Fitting a minibinder to a strand edge of a bacterial acyltransferase

An exposed β-strand edge poses two chemical problems at once: its backbone needs hydrogen-bond partners in register, and the hydrophobic and charged side chains around it need compatible neighbours. The target here, a bacterial acyltransferase, presented such an edge, flanked by loops, to a 68-residue minibinder. All structures and binding outcomes below were computed, and none was measured.

Target sequence: MVLGDNFAVHTSIKIICFNNIIFGKNVLIGWEVFIMDTAFHSIVDKKTGEDVGEVSAPIIIGDNCWIGSKVDILKGARLPNNCIVGFGSLLTKDYGFPEYCVVAGNPPKVIKMGVYRDPER

Starting binder: MRRRYRGIELEVLPRPDGYAAVVLTLYKYRLGERPRRLPRREAVFPPGAPVAEARAAVREFFRRLRAQ

Computed backbone of the complex, before any changes:
């Protein structure tokens, strides 16, 4: 687990790191956020008996990101620099979100473009 | 393929006195085994400081872990 400079968190937060979780600089995390890079258990294909995907995958949160309260971030999620995640969102993978946006929901979608949180304010 | 994993659970918990507790729990496991929980570590911080102190607490836990 890597924490960039000026890492800012509120209370009631849980981060479970079994693979790797990387936070850029100036990341702000709201209340009641849950971040977990592992499912702990395999998913098995009914027909082949083989594992489906990876049990764990890295989570990468770019510089200056603001994670809203009650957000859940699961294995393989990625945010580029200067993104805001709206209250109560669920991130379960890399959705390919652009920089300078607000994403929200379950599944999450870009709901606003050309905005950011100024970490100096 | 046998791999050794180390896991971290970081919590930042509110306290009744308005302070924050930063709690680190360390796990050791191999793929296909139940994670073994190591003794938890806790640090308590005054109001308005939990942001900076959480980073410091995580760095201190990693420093202690590498020294073992």
């Amino acid at each position: 687990m890597v924490l960039g400079d000026n890492f800012a968190v509120h209370t009631s937060i849980k981060i479970i790191c079994f693979n790797n979780i990387i936070f850029g600089k100036n990341v702000l995390i709201g209340w009641e956020v849950f971040i977990m890079d592992t499912a702990f258990h395999s998913i098995v294909d009914k027909k082949t008996g083989e594992d489906v995907g990876e049990v764990s995958a890295p989570i990468i949160i770019g510089d200056n990101c603001w994670i809203g309260s009650k957000v859940d971030i699961l294995k393989g999620a990625r945010l580029p620099n200067n993104c805001i995640v709206g209250f109560g969102s669920l991130l379960t993978k890399d959705y390919g979100f652009p920089e300078y946006c607000v994403v929200a929901g379950n599944p999450p979608k870009v709901i606003k473009m050309g905005v950011y949180r100024d970490p100096e304010r | 393929m046998r791999r050794r994993y180390r896991g971290i659970e970081l919590e930042v918990l509110p306290r009744p006195d308005g302070y924050a507790a930063v709690v680190l729990t360390l796990y050791k496991y191999r793929l296909g085994e139940r994670p073994r929980r190591l003794p938890r570590r806790e640090a308590v911080f005054p109001p308005g400081a939990p942001v900076a102190e959480a980073r410091a607490a995580v760095r201190e836990f990693f420093r202690r872990l590498r020294a073992q």

In the starting model, binder Ile8, Leu10 and Val12 on the first strand made backbone hydrogen bonds with target Cys17, Ile15, Ile13 and Ser12. The binder's helix lay against the target's N-terminal loop, and its second strand reached target Phe18. Each variant was compared with the template, meaning the best design up to that point.

1. Y29K/P50A was predicted to boost binding and became the template. Binder Tyr29, on the second strand, had rested against target Phe18, and Pro50 in the helix had grazed target Val9. Neither replacement kept a steady contact. Elsewhere, binder Arg6 reached target Phe18 and binder Arg55 gained a hydrogen bond to the target Leu3 backbone, although some first-strand contacts disappeared. The benefit may have been indirect, and neither mutation can be credited alone.

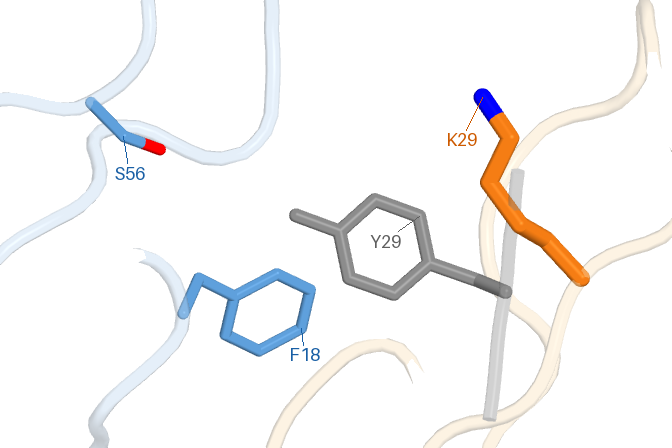
Y29K near target Phe18 and Ser56, with the old side chain gray, the new one orange and target residues blue. Each close-up shows one of several predicted models, with close polar atoms joined by dashes; the description keeps to bonds found in a majority of the models.

2. R6M/E11Y ranked far worse than the template. On the binder's first strand, Arg6 had touched target Phe18 and Glu11 had lain against target Lys14. The variant could not be placed reliably, so its contacts are unknown. Removing an acid beside that lysine may have contributed.

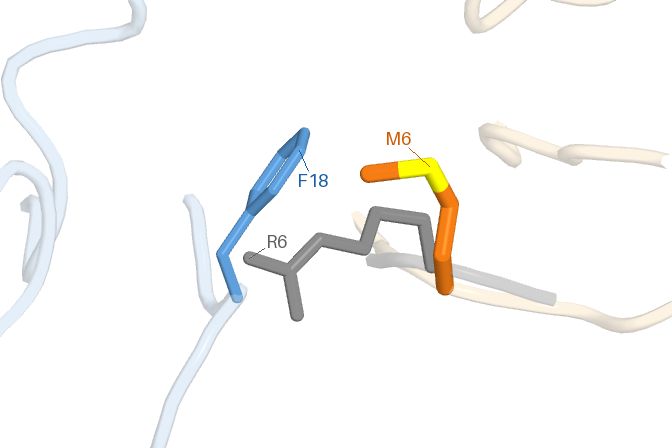
R6M beside target Phe18, with the variant overlaid on the template's pose.

3. E9Q was predicted to weaken binding. Binder Gln9 still lay across target Lys14 and Ile16, as Glu9 had, but the salt bridge to that lysine was gone. Glutamine has nearly the shape of glutamate without its charge, which suggests that charge was useful at this strand position.

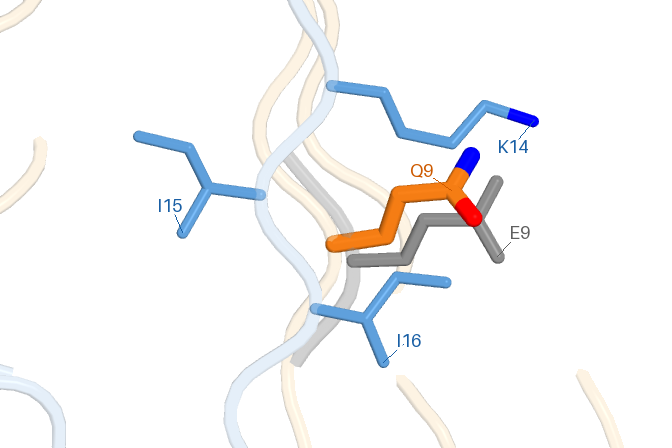
E9Q with target Lys14, Ile15 and Ile16.

4. E11D/L13V gave a much poorer predicted binder, with no dependable pose. Aspartate kept the charge of binder Glu11 but shortened its reach toward target Lys14. Valine put a β-branched side chain where binder Leu13 had only brushed target Thr11 and Ser12. Either change could have disturbed the pairing strand, however conservative both looked.

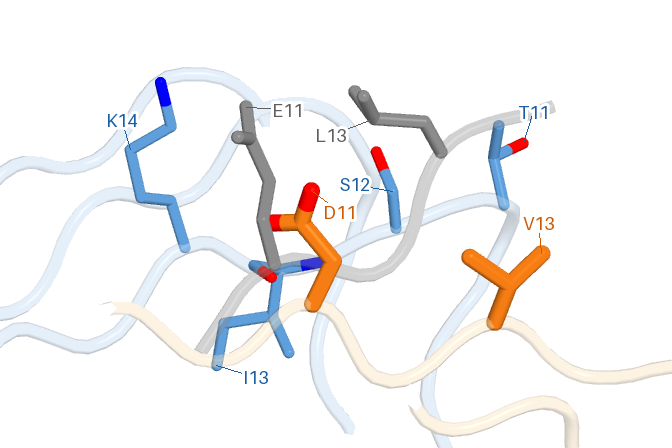
E11D/L13V alongside target Thr11, Ser12, Ile13 and Lys14.

5. P14F was far inferior by the score. Binder Pro14 had sat against target Thr11 at the end of the paired segment, and no convincing complex emerged with phenylalanine there. Proline is compact and restrains the backbone, so lost rigidity and added bulk are both plausible causes.

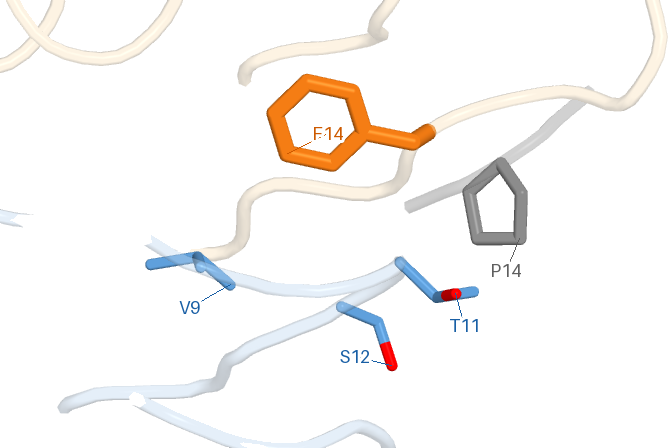
P14F near target Val9, Thr11 and Ser12.

6. V51G ranked better and was carried forward. In the binder's helix, Val51 had pressed on target Val9, whereas glycine only skimmed target Phe7, Ala8 and Val9. Binder Val12 now reached that valine, and binder Ile8 and Leu10 gained contact with target Met1. Removing a side chain apparently let the strand settle more closely.

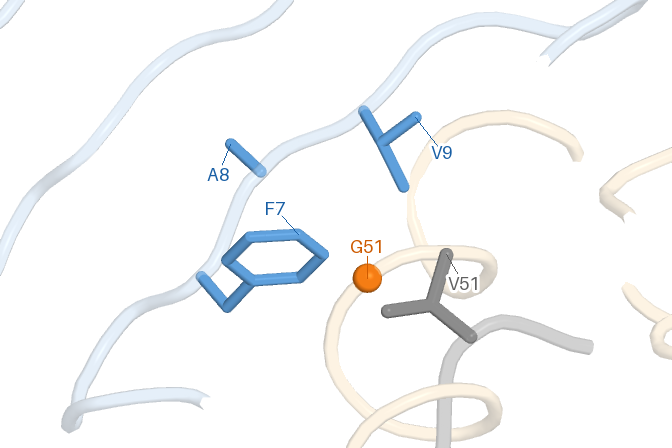
V51G facing target Phe7, Ala8 and Val9.

7. G51Q was predicted to diminish binding. Unlike glycine, binder Gln51 leaned on target Ala8 and Val9 and hydrogen-bonded to the latter's backbone. However, the three strand contacts gained with glycine were lost. Together with the valine result, this suggests that a side chain here competed with packing elsewhere.

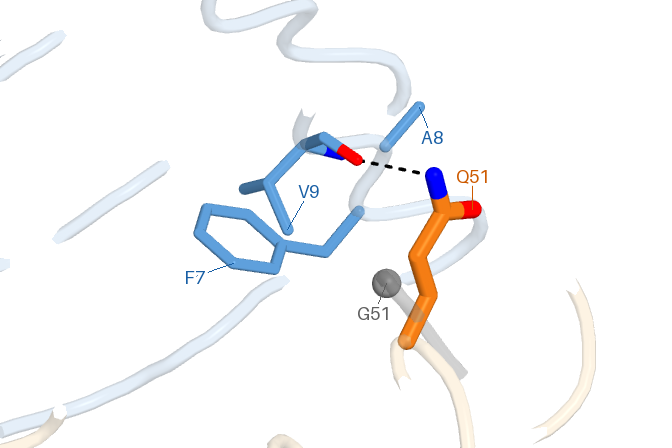
G51Q facing target Phe7, Ala8 and Val9.

8. With V58G, the design ranked worse. Binder Val58 had extended from the helix onto target Met1 and Leu3, while glycine kept only a faint touch on the methionine. Binder Arg55 also lost its hydrogen bond to target Gly4. Here the valine seems to have supplied useful hydrophobic cover, and glycine may also have loosened the helix.

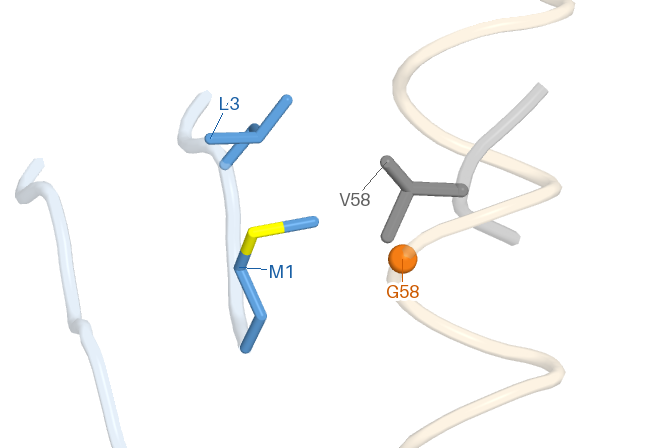
V58G next to target Met1 and Leu3.

9. E9Y/L10F was predicted to weaken binding sharply. Binder Glu9 had contacted target Lys14 and Ile16, while binder Leu10 had nestled against target Met1 and Ile15, pairing with the latter's backbone. No trustworthy pose remained. Two aromatic rings may have crowded the middle of the strand, but their effects were not separated.

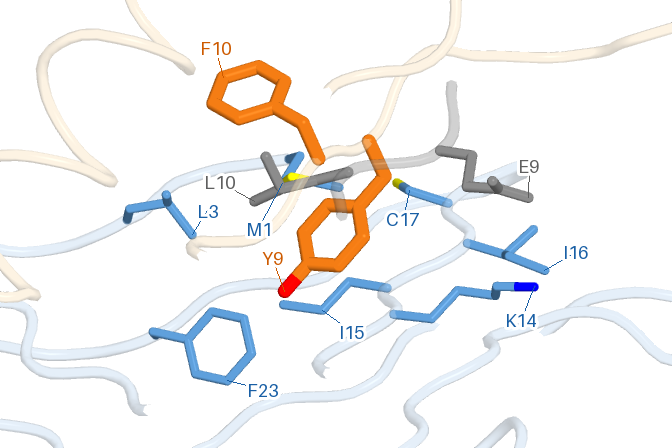
E9Y/L10F overlaid on the template's pose, among target residues including Met1, Lys14, Ile15 and Ile16.

10. R55T ranked far worse. From the helix, binder Arg55 had hydrogen-bonded to the backbone of target Leu3 and Gly4 and formed a salt bridge with target Asp5. Threonine, short and neutral, merely grazed target Phe7. The binder shifted and lost packing against target Met1 and Val9, consistent with arginine anchoring the helix.

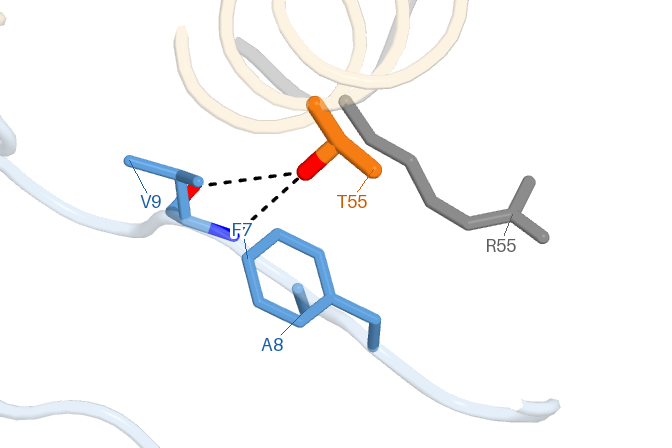
R55T near target Phe7, Ala8 and Val9, with the old binder overlaid on the new pose.

11. E11R/Y27R was a far poorer predicted binder, and its placement was uncertain. The first mutation put a positive charge where binder Glu11 had met target Lys14, and the second removed the second-strand ring that had touched target Phe18. Charge repulsion and lost aromatic packing are both reasonable suspects.

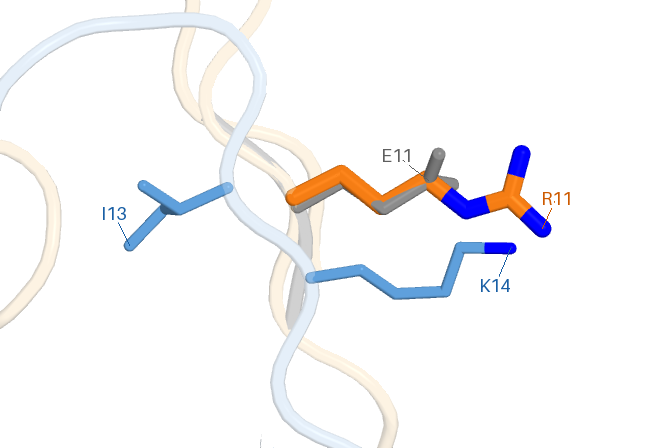
E11R beside target Ile13 and Lys14.

12. R55M was inferior by the score. Binder Met55 found target Phe7 and Val9, but arginine's hydrogen bonds and salt bridge vanished and the pose moved again. The penalty was smaller than with threonine, perhaps because a long hydrophobic side chain recovered some packing, though it could not replace the polar network.

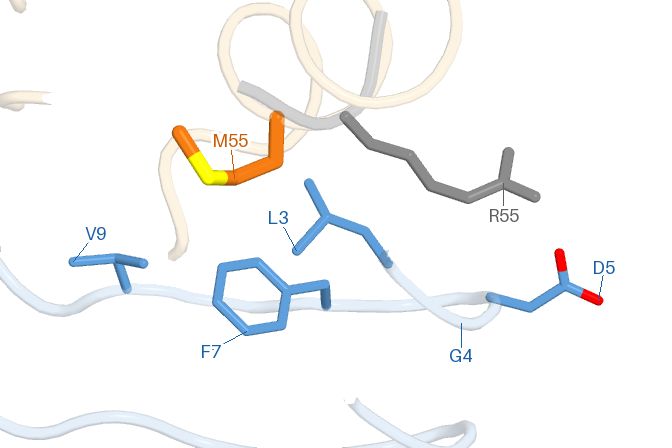
R55M with target Leu3, Gly4, Asp5, Phe7 and Val9.

13. L13H was predicted to diminish binding greatly and left no reliable pose. Binder Leu13 had made only glancing contact with target Thr11, so the contacts do not explain the result. An effect on the binder's own strand is possible.

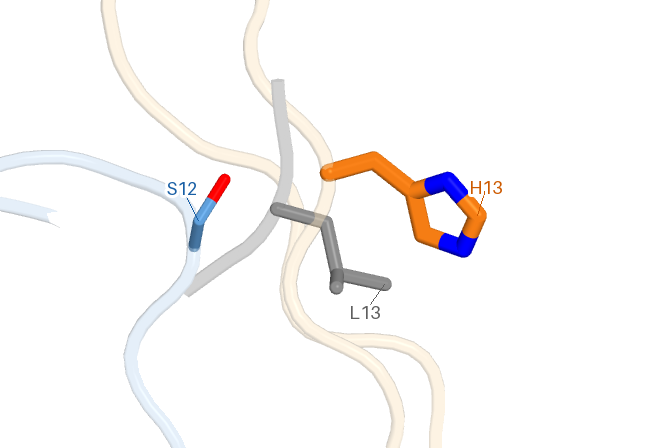
L13H near target Ser12, with the variant overlaid on the template's pose.

14. Y5K/P39E/F62R was superior by the score and became the template. In the helix, binder Phe62 had touched target Met1, whereas Arg62 lay against target Val2. Binder positions 5 and 39, on the first and third strands, had no stable target contact before or after. Binder Lys29 gained target Phe18 and Phe40, while binder Arg6 lost its packing on the former. Position 62 was the only mutated site in steady contact, but the others could have helped indirectly.

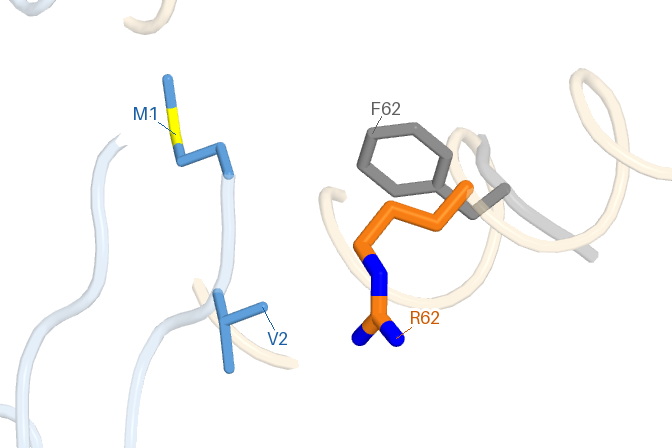
F62R beside target Met1 and Val2.

15. R6V/G7W/V58N ranked worse. On the first strand, binder position 6 stayed marginal, while Trp7 spread over target Ile16, Phe18 and Phe40, far beyond glycine's reach. Binder Asn58 kept valine's contacts and added a hydrogen bond to the target Met1 backbone. However, binder Tyr27 and Lys29 lost target Phe18, and binder Glu9 lost its packing against target Lys14. Tryptophan may have displaced useful neighbours, or polar asparagine may have suited its hydrophobic patch poorly.

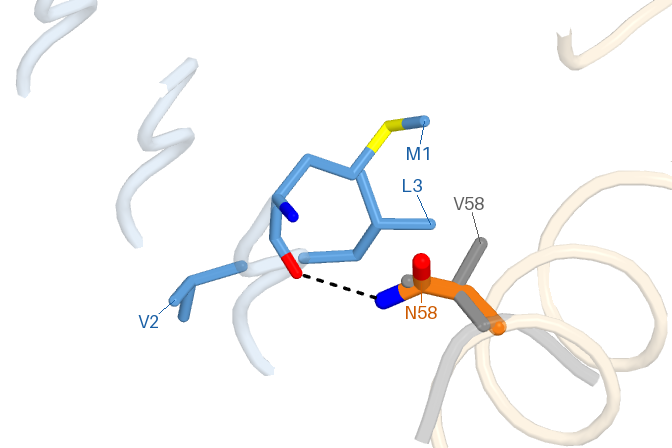
V58N with target Met1, Val2 and Leu3.

16. V12Q was predicted to weaken binding severely. Binder Val12 had fitted among target Val9, Thr11 and Ile13 while its backbone paired with target Ser12 and Ile13. Glutamine yielded no credible complex. A longer, polar side chain probably fitted badly where a compact, strand-favouring one had been.

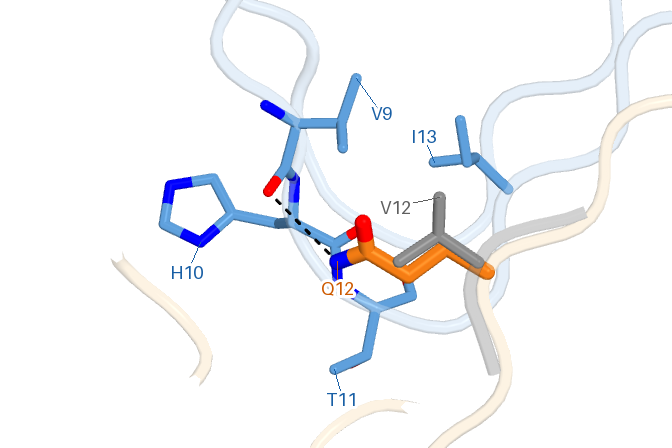
V12Q among target Val9, His10, Thr11 and Ile13.

The best design overall was variant 14, which carried Y5K/Y29K/P39E/P50A/V51G/F62R and ranked far better than the start.

Final binder: MRRRKRGIELEVLPRPDGYAAVVLTLYKKRLGERPRRLERREAVFPPGAAGAEARAAVREFRRRLRAQ

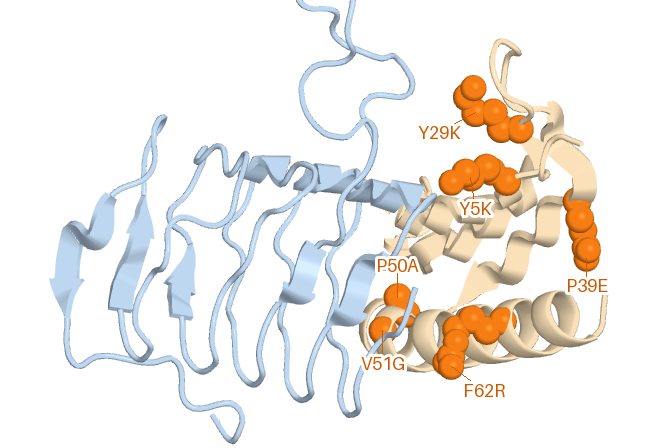
The final complex, with the target pale blue, the binder pale orange and side chains that differ from the start as orange spheres.

For this target, the predictions favoured a binder strand paired through Ile8, Leu10 and Val12, with aliphatic side chains covering target Met1, Ile15, Val9 and Ile13. They preferred an acid at binder position 9, beside target Lys14, and retention of binder Leu13 and Pro14. Keeping binder Glu11 also looked prudent, although it was only ever changed alongside other mutations.

On the binder's helix, they favoured Arg55 to engage target Asp5 and the nearby backbone, a small hydrophobic residue such as valine at 58, and glycine at 51. The best design also set binder Arg62 against target Val2, and gathered binder Tyr27, Lys29 and Pro35 around the aromatic patch of target Phe18 and Phe40. The predictions argued against bulky substitutions along the pairing strand, a long polar residue at binder position 12, removal of the arginine anchor, and new local contacts that came at the expense of existing ones.